# Substitutions in a nanobody against an NfeD-like protein

The target is an NfeD-like C-terminal domain-containing protein from Mycobacteriales.

Target sequence: MEDPVLGSTGKLTSPIRGAGMLGEVLVAIRGGTELYIARSTEPLDAGTTVLVVTVHPGRIVDVVPWIPLDLGPGGDISK

Starting nanobody sequence: QVQLVETGGGLVQPGGSLRLSCTASGFTFRDYIMNWVRQAPGKGLEWLSSIAARSGRLLYADSVKGRFTISRDNAKNTLYLQMNSLQPDDTAVYFCAKTTPLPGKLYRWYWGQGTQVTVSS

All structures and effects described here are model predictions, and none has been tested experimentally.

## 1. p.Ala52Tyr

Computed ranking places p.Ala52Tyr below the starting design, which remains the baseline. Ala52, in the binder's CDR2 loop, rests against target Leu69. The tyrosine variant cannot be positioned reliably, so its contacts are unknown, but the ring may be too large for this site.

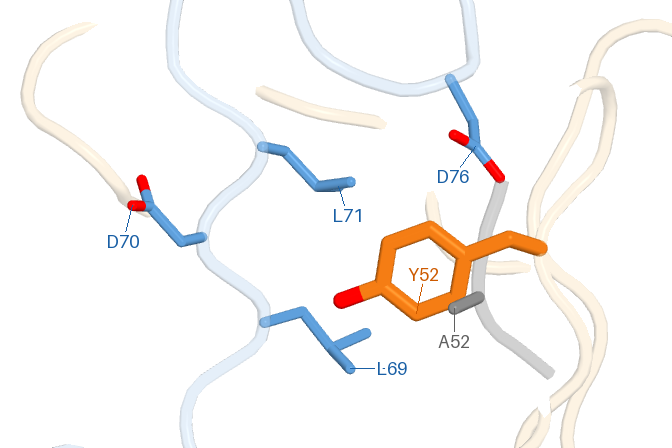
Close-up of p.Ala52Tyr, with the old side chain in gray, the new one in orange, and target Leu69, Asp70, Leu71 and Asp76 in blue. The close-ups each come from a single predicted structure, whose polar contacts are dashed; the text follows the consensus of the predictions, so the two can differ.

## 2. p.Arg54Thr

It would seem that p.Arg54Thr leaves predicted affinity about where it was. Arg54 in CDR2 only grazes target Asp70, and threonine finds no lasting contact. The arginine probably contributes little in this baseline, which stays unchanged.

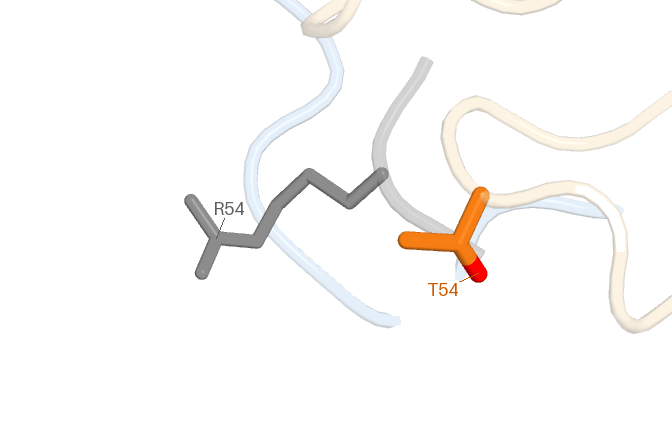
Close-up of p.Arg54Thr, with no target residue near enough to be drawn.

## 3. p.Tyr107Lys

In the p.Tyr107Lys variant, the modelled interaction is weakened. Tyr107 in CDR3 lies against target Thr9, Thr49, Trp66 and Pro68, with a backbone hydrogen bond to Thr9. The lysine variant has no dependable placement. A flexible, charged chain is plausibly a poor replacement for a ring on this partly hydrophobic surface, and tyrosine stays.

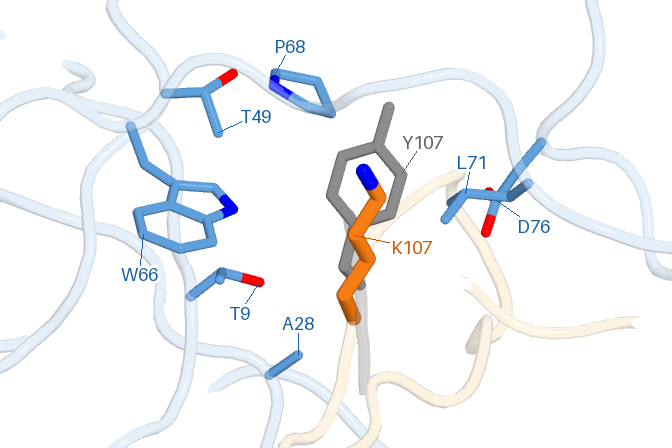
The p.Tyr107Lys site among target residues including Thr9, Thr49, Trp66 and Pro68.

## 4. p.Thr99Glu

With p.Thr99Glu, the binder is predicted to engage the target less readily. Thr99 in CDR3 sits against target Trp66, and the model settles on no clear arrangement for the glutamate variant. With no new contacts to inspect, the cause remains open, and the baseline is unchanged.

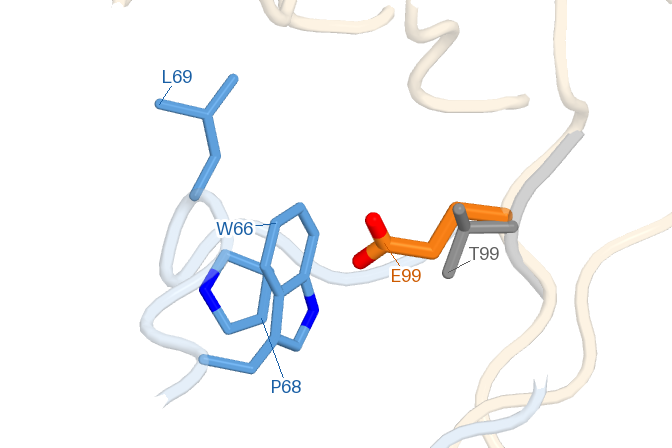
Close-up of p.Thr99Glu beside target Trp66, Pro68 and Leu69.

## 5. p.Ser50Ala

The calculation places p.Ser50Ala roughly level with the baseline. Both serine and alanine at this CDR2 position contact target Leu69. The binder shifts, however, and its Ala52 trades target Leu69 for Leu71. One hydrophobic contact may offset the other, and the substitution is not kept.

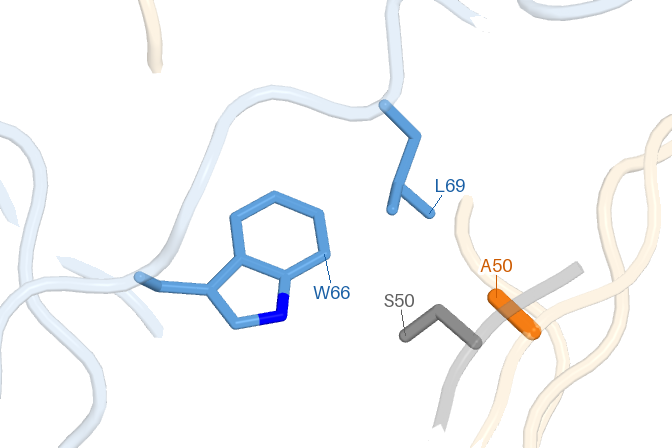
The p.Ser50Ala site with target Trp66 and Leu69.

## 6. p.Ala52Ser

It appears that p.Ala52Ser leaves predicted affinity higher. Serine only brushes target Leu69, where alanine fits more closely, but contacts form elsewhere: binder Leu59 with target Ile67, binder Pro101 with target Ser78, and binder Leu106 with target Lys11. A small polar residue may let the surrounding loops settle better. This variant becomes the baseline.

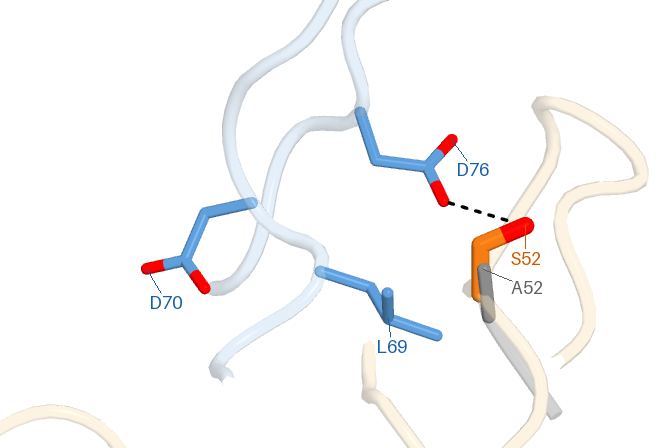
Close-up of p.Ala52Ser near target Leu69, Asp70 and Asp76.

## 7. p.Ile51Lys + p.Lys105Gly + p.Trp109Phe

In the p.Ile51Lys + p.Lys105Gly + p.Trp109Phe variant, the computed interaction is greatly strengthened. Position 51 in CDR2 only skims target Leu69, before and after. In CDR3, Lys105 lightly touches target Thr49, while glycine lightly touches both Thr49 and Lys11. Phe109 keeps the tryptophan's contacts with target Thr9, Leu51 and Trp66, and binder Leu106 loses target Lys11.

These contacts do not explain so large a gain. The smaller ring may fit better, or removing a positive charge near target Lys11 may help, but no substitution can be credited alone. All three enter the baseline.

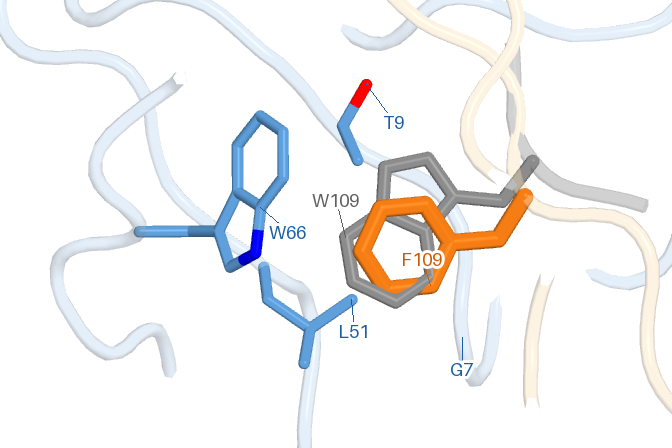
Close-up of p.Trp109Phe with target Gly7, Thr9, Leu51 and Trp66.

## 8. p.Thr99Glu

Given p.Thr99Glu on this baseline, the nanobody is expected to bind more readily. Glutamate retains only a glancing contact with target Trp66. Binder Ile33 leaves target Trp66 and Pro68 for Leu71, and binder Asn35 loses its hydrogen bond to Trp66. Meanwhile, binder Ser50 meets target Leu69, and binder Ala53 gains a backbone hydrogen bond to target Asp76.

The benefit may come from a better fit further along the target's C-terminal loop. Glu99 is carried forward, and the contrast with variant 4 shows that a substitution's effect can depend on the surrounding sequence.

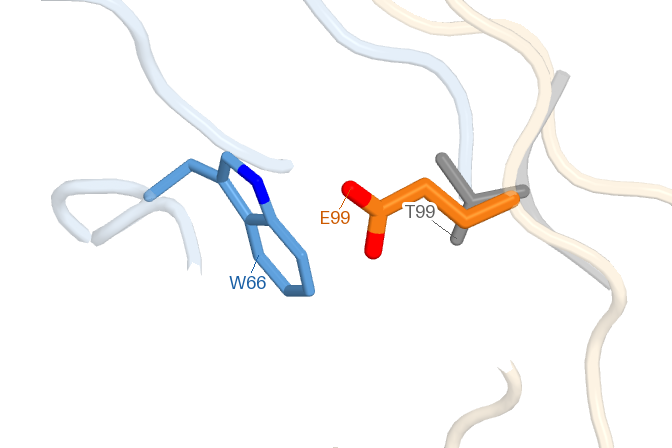
The p.Thr99Glu site next to target Trp66.

## 9. p.Ser50Lys

Modelling places p.Ser50Lys far below the baseline. Lysine keeps serine's contact with target Leu69, reaches Trp66 and hydrogen-bonds to the backbone of Ile67. Binder Arg57 and Leu59 also gain contacts, but binder Ser55 no longer rests against target Asp76. That loss, or the cost of confining a long, charged side chain, may outweigh the additions. Serine stays.

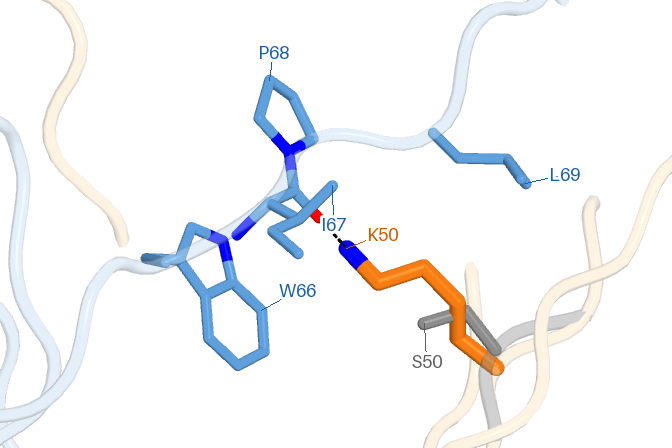
Close-up of p.Ser50Lys with target Trp66, Ile67, Pro68 and Leu69.

## 10. p.Ser55Leu

It would seem that p.Ser55Leu lowers predicted affinity. Ser55 in CDR2 lies against target Asp76 and hydrogen-bonds to it through both backbone and side chain. Leucine preserves the packing and the backbone bond but has no hydroxyl to offer the carboxylate. This likely explains the decline, and serine is retained.

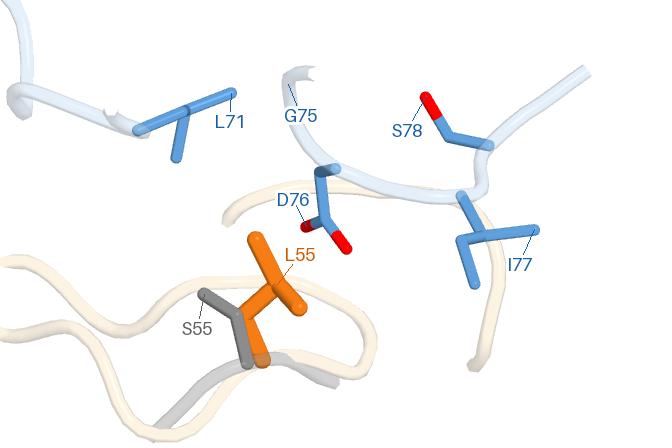
The p.Ser55Leu site with target Leu71, Gly75, Asp76, Ile77 and Ser78.

## 11. p.Ser52Leu

In the p.Ser52Leu variant, the modelled interaction is sharply weakened. Serine makes only light contact with target Leu69, Leu71 and Asp76, whereas leucine presses on Leu69 and Asp76. Although binder Leu59, Glu99 and Tyr107 gain contacts, those acquired in variant 8 disappear, including the bond from binder Ala53 to target Asp76. Together with the tyrosine result, this suggests that bulk at position 52 displaces its neighbours. Serine remains.

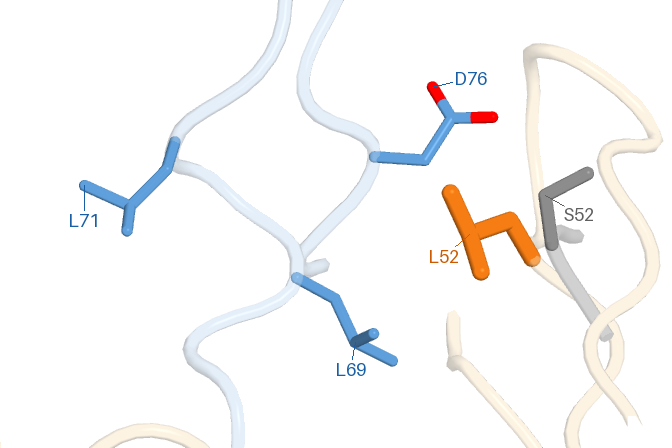
Close-up of p.Ser52Leu beside target Leu69, Leu71 and Asp76.

## 12. p.Asn35Asp

Carrying p.Asn35Asp, the nanobody is predicted to bind much less readily. Either residue at this CDR1 position only grazes target Trp66, though binder Ser55 loses its packing against target Asp76. The contacts say little about the size of the drop. A negative charge may be costly if partly buried or close to binder Glu99. Asparagine is kept.

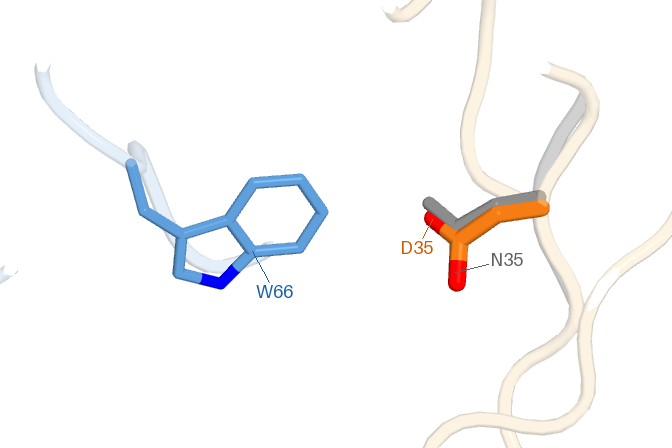
The p.Asn35Asp site near target Trp66.

## 13. p.Arg54Gln + p.Gly105Tyr + p.Leu106Gln

The prediction puts p.Arg54Gln + p.Gly105Tyr + p.Leu106Gln far below the baseline. By now, binder Arg54 makes a backbone hydrogen bond to target Asp76 and leans on Ser78, and glutamine sustains neither contact. Binder Tyr105 adds a backbone hydrogen bond to target Thr49.

Binder Leu106 covers target strand residues Thr9, Gly10, Lys11 and Ala28. Glutamine packs only against Gly10 and Ala28, while hydrogen-bonding to Thr9 and the Gly10 backbone. Binder Ile33 also loses target Leu71. The new bonds apparently fail to repay these losses, though the blame cannot be divided among the substitutions. None is kept.

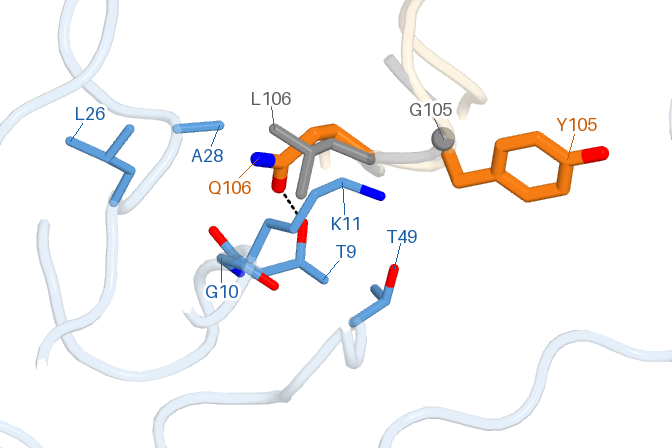
Close-up of p.Gly105Tyr + p.Leu106Gln with target Thr9, Gly10, Lys11, Leu26, Ala28 and Thr49.

## 14. p.Tyr107Phe

It appears that p.Tyr107Phe leaves computed affinity lower. Phenylalanine retains the backbone hydrogen bond to target Thr9 and the packing against Thr9 and Trp66. However, binder Gly104 loses its backbone hydrogen bond to target Lys11. The tyrosine hydroxyl may help indirectly by holding CDR3 in shape, and the baseline keeps it.

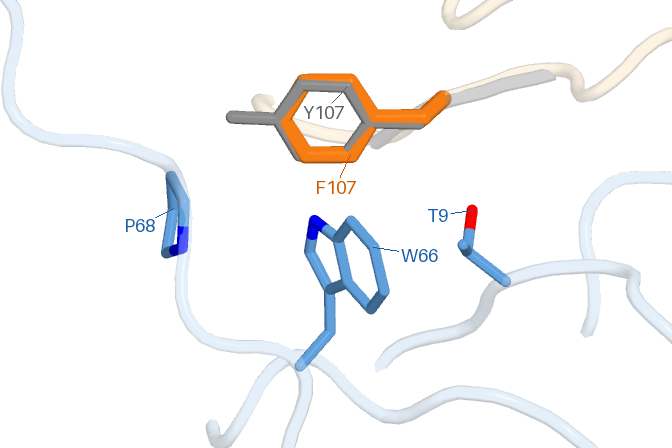
The p.Tyr107Phe site with target Thr9, Trp66 and Pro68.

## 15. p.Ile33Tyr

In the p.Ile33Tyr variant, the predicted interaction is greatly weakened. Ile33 in CDR1 nestles against target Leu69 and Leu71. Tyrosine keeps Leu69 but exchanges Leu71 for Asp70, Gly75 and Asp76. Binder Leu59 and Pro101 gain contacts, while Ser55 and Arg57 lose packing and Gly104 loses its bond to target Lys11. The larger ring probably disturbs the fit of the target loop. Isoleucine stays.

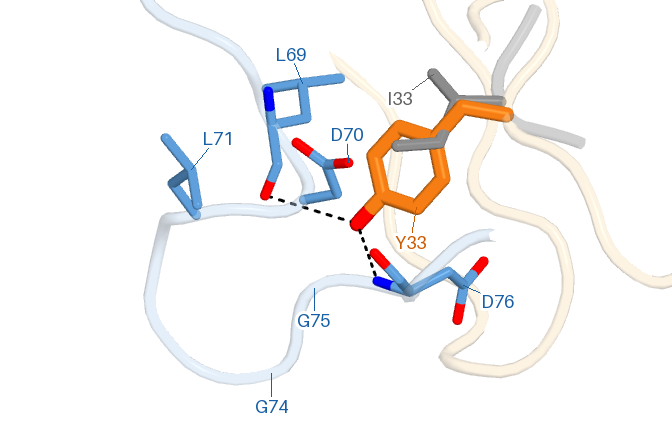
Close-up of p.Ile33Tyr among target residues including Leu69, Asp70, Leu71 and Asp76.

## 16. p.Ser50Ala

With p.Ser50Ala on this baseline, the nanobody is expected to bind far less readily. Alanine still contacts target Leu69, but binder Phe109 loses target Leu51. The same substitution is neutral in variant 5, so the hydroxyl may support an arrangement specific to the newer sequence, although the local contacts do not show how. Serine is retained.

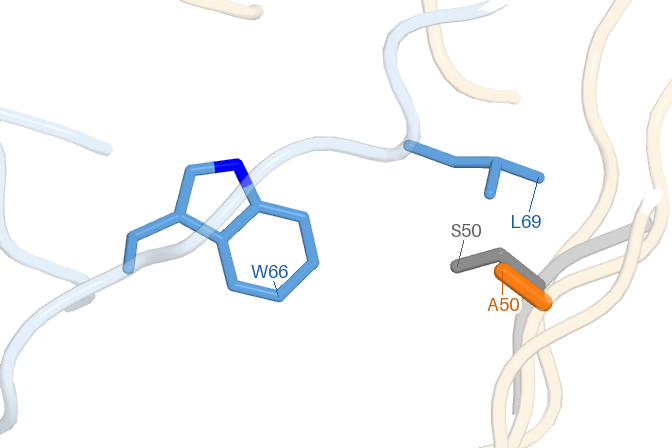
Close-up of p.Ser50Ala beside target Trp66 and Leu69.

## What the predictions favor

The best design is variant 8, which carries p.Ile51Lys + p.Ala52Ser + p.Thr99Glu + p.Lys105Gly + p.Trp109Phe. It is predicted to bind far better than the start, and its interface is modelled with confidence.

Final sequence: QVQLVETGGGLVQPGGSLRLSCTASGFTFRDYIMNWVRQAPGKGLEWLSSKSARSGRLLYADSVKGRFTISRDNAKNTLYLQMNSLQPDDTAVYFCAKETPLPGGLYRFYWGQGTQVTVSS

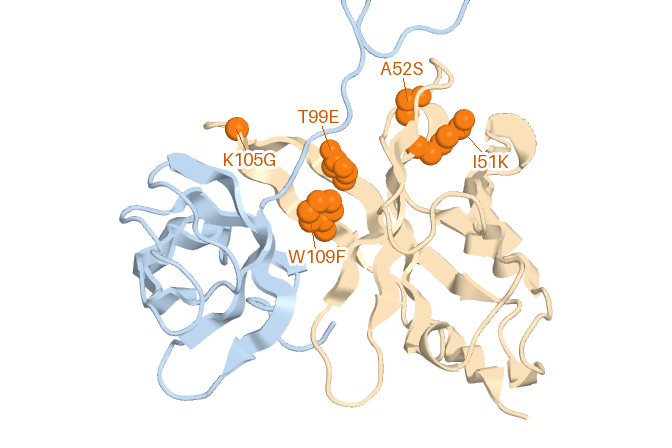
The whole final complex, with the target in pale blue, the binder in pale orange, and side chains that differ from the start as orange spheres.

Around the target's strands and Trp66, the predictions favor hydrophobic and aromatic side chains. Binder Leu106 covers target Thr9 to Lys11 and Ala28, while binder Tyr107 and Phe109 both meet target Thr9 and Trp66, with tyrosine preferred over phenylalanine or lysine at 107. The binder's framework residues Leu45, Trp47, Phe95 and Trp111, never varied here, extend this surface across target Met1, Leu6, Gly7, Val53 and Trp66.

Along the target's C-terminal loop, they favor aliphatic Ile33 on the binder against target Leu69 and Leu71, and small, polar serines at binder positions 50, 52 and 55. The binder backbone from Ala53 to Ser55, together with the Ser55 hydroxyl, holds target Asp76 through hydrogen bonds. Binder Lys51, Gly105 and Phe109 are supported only as a group, and Glu99 helps only in the later background.

The predictions argue against an aromatic ring at binder position 33, aspartate at 35, and larger side chains in place of those serines. Extra contacts at one position are often a poor trade when they cost the fit of its neighbours.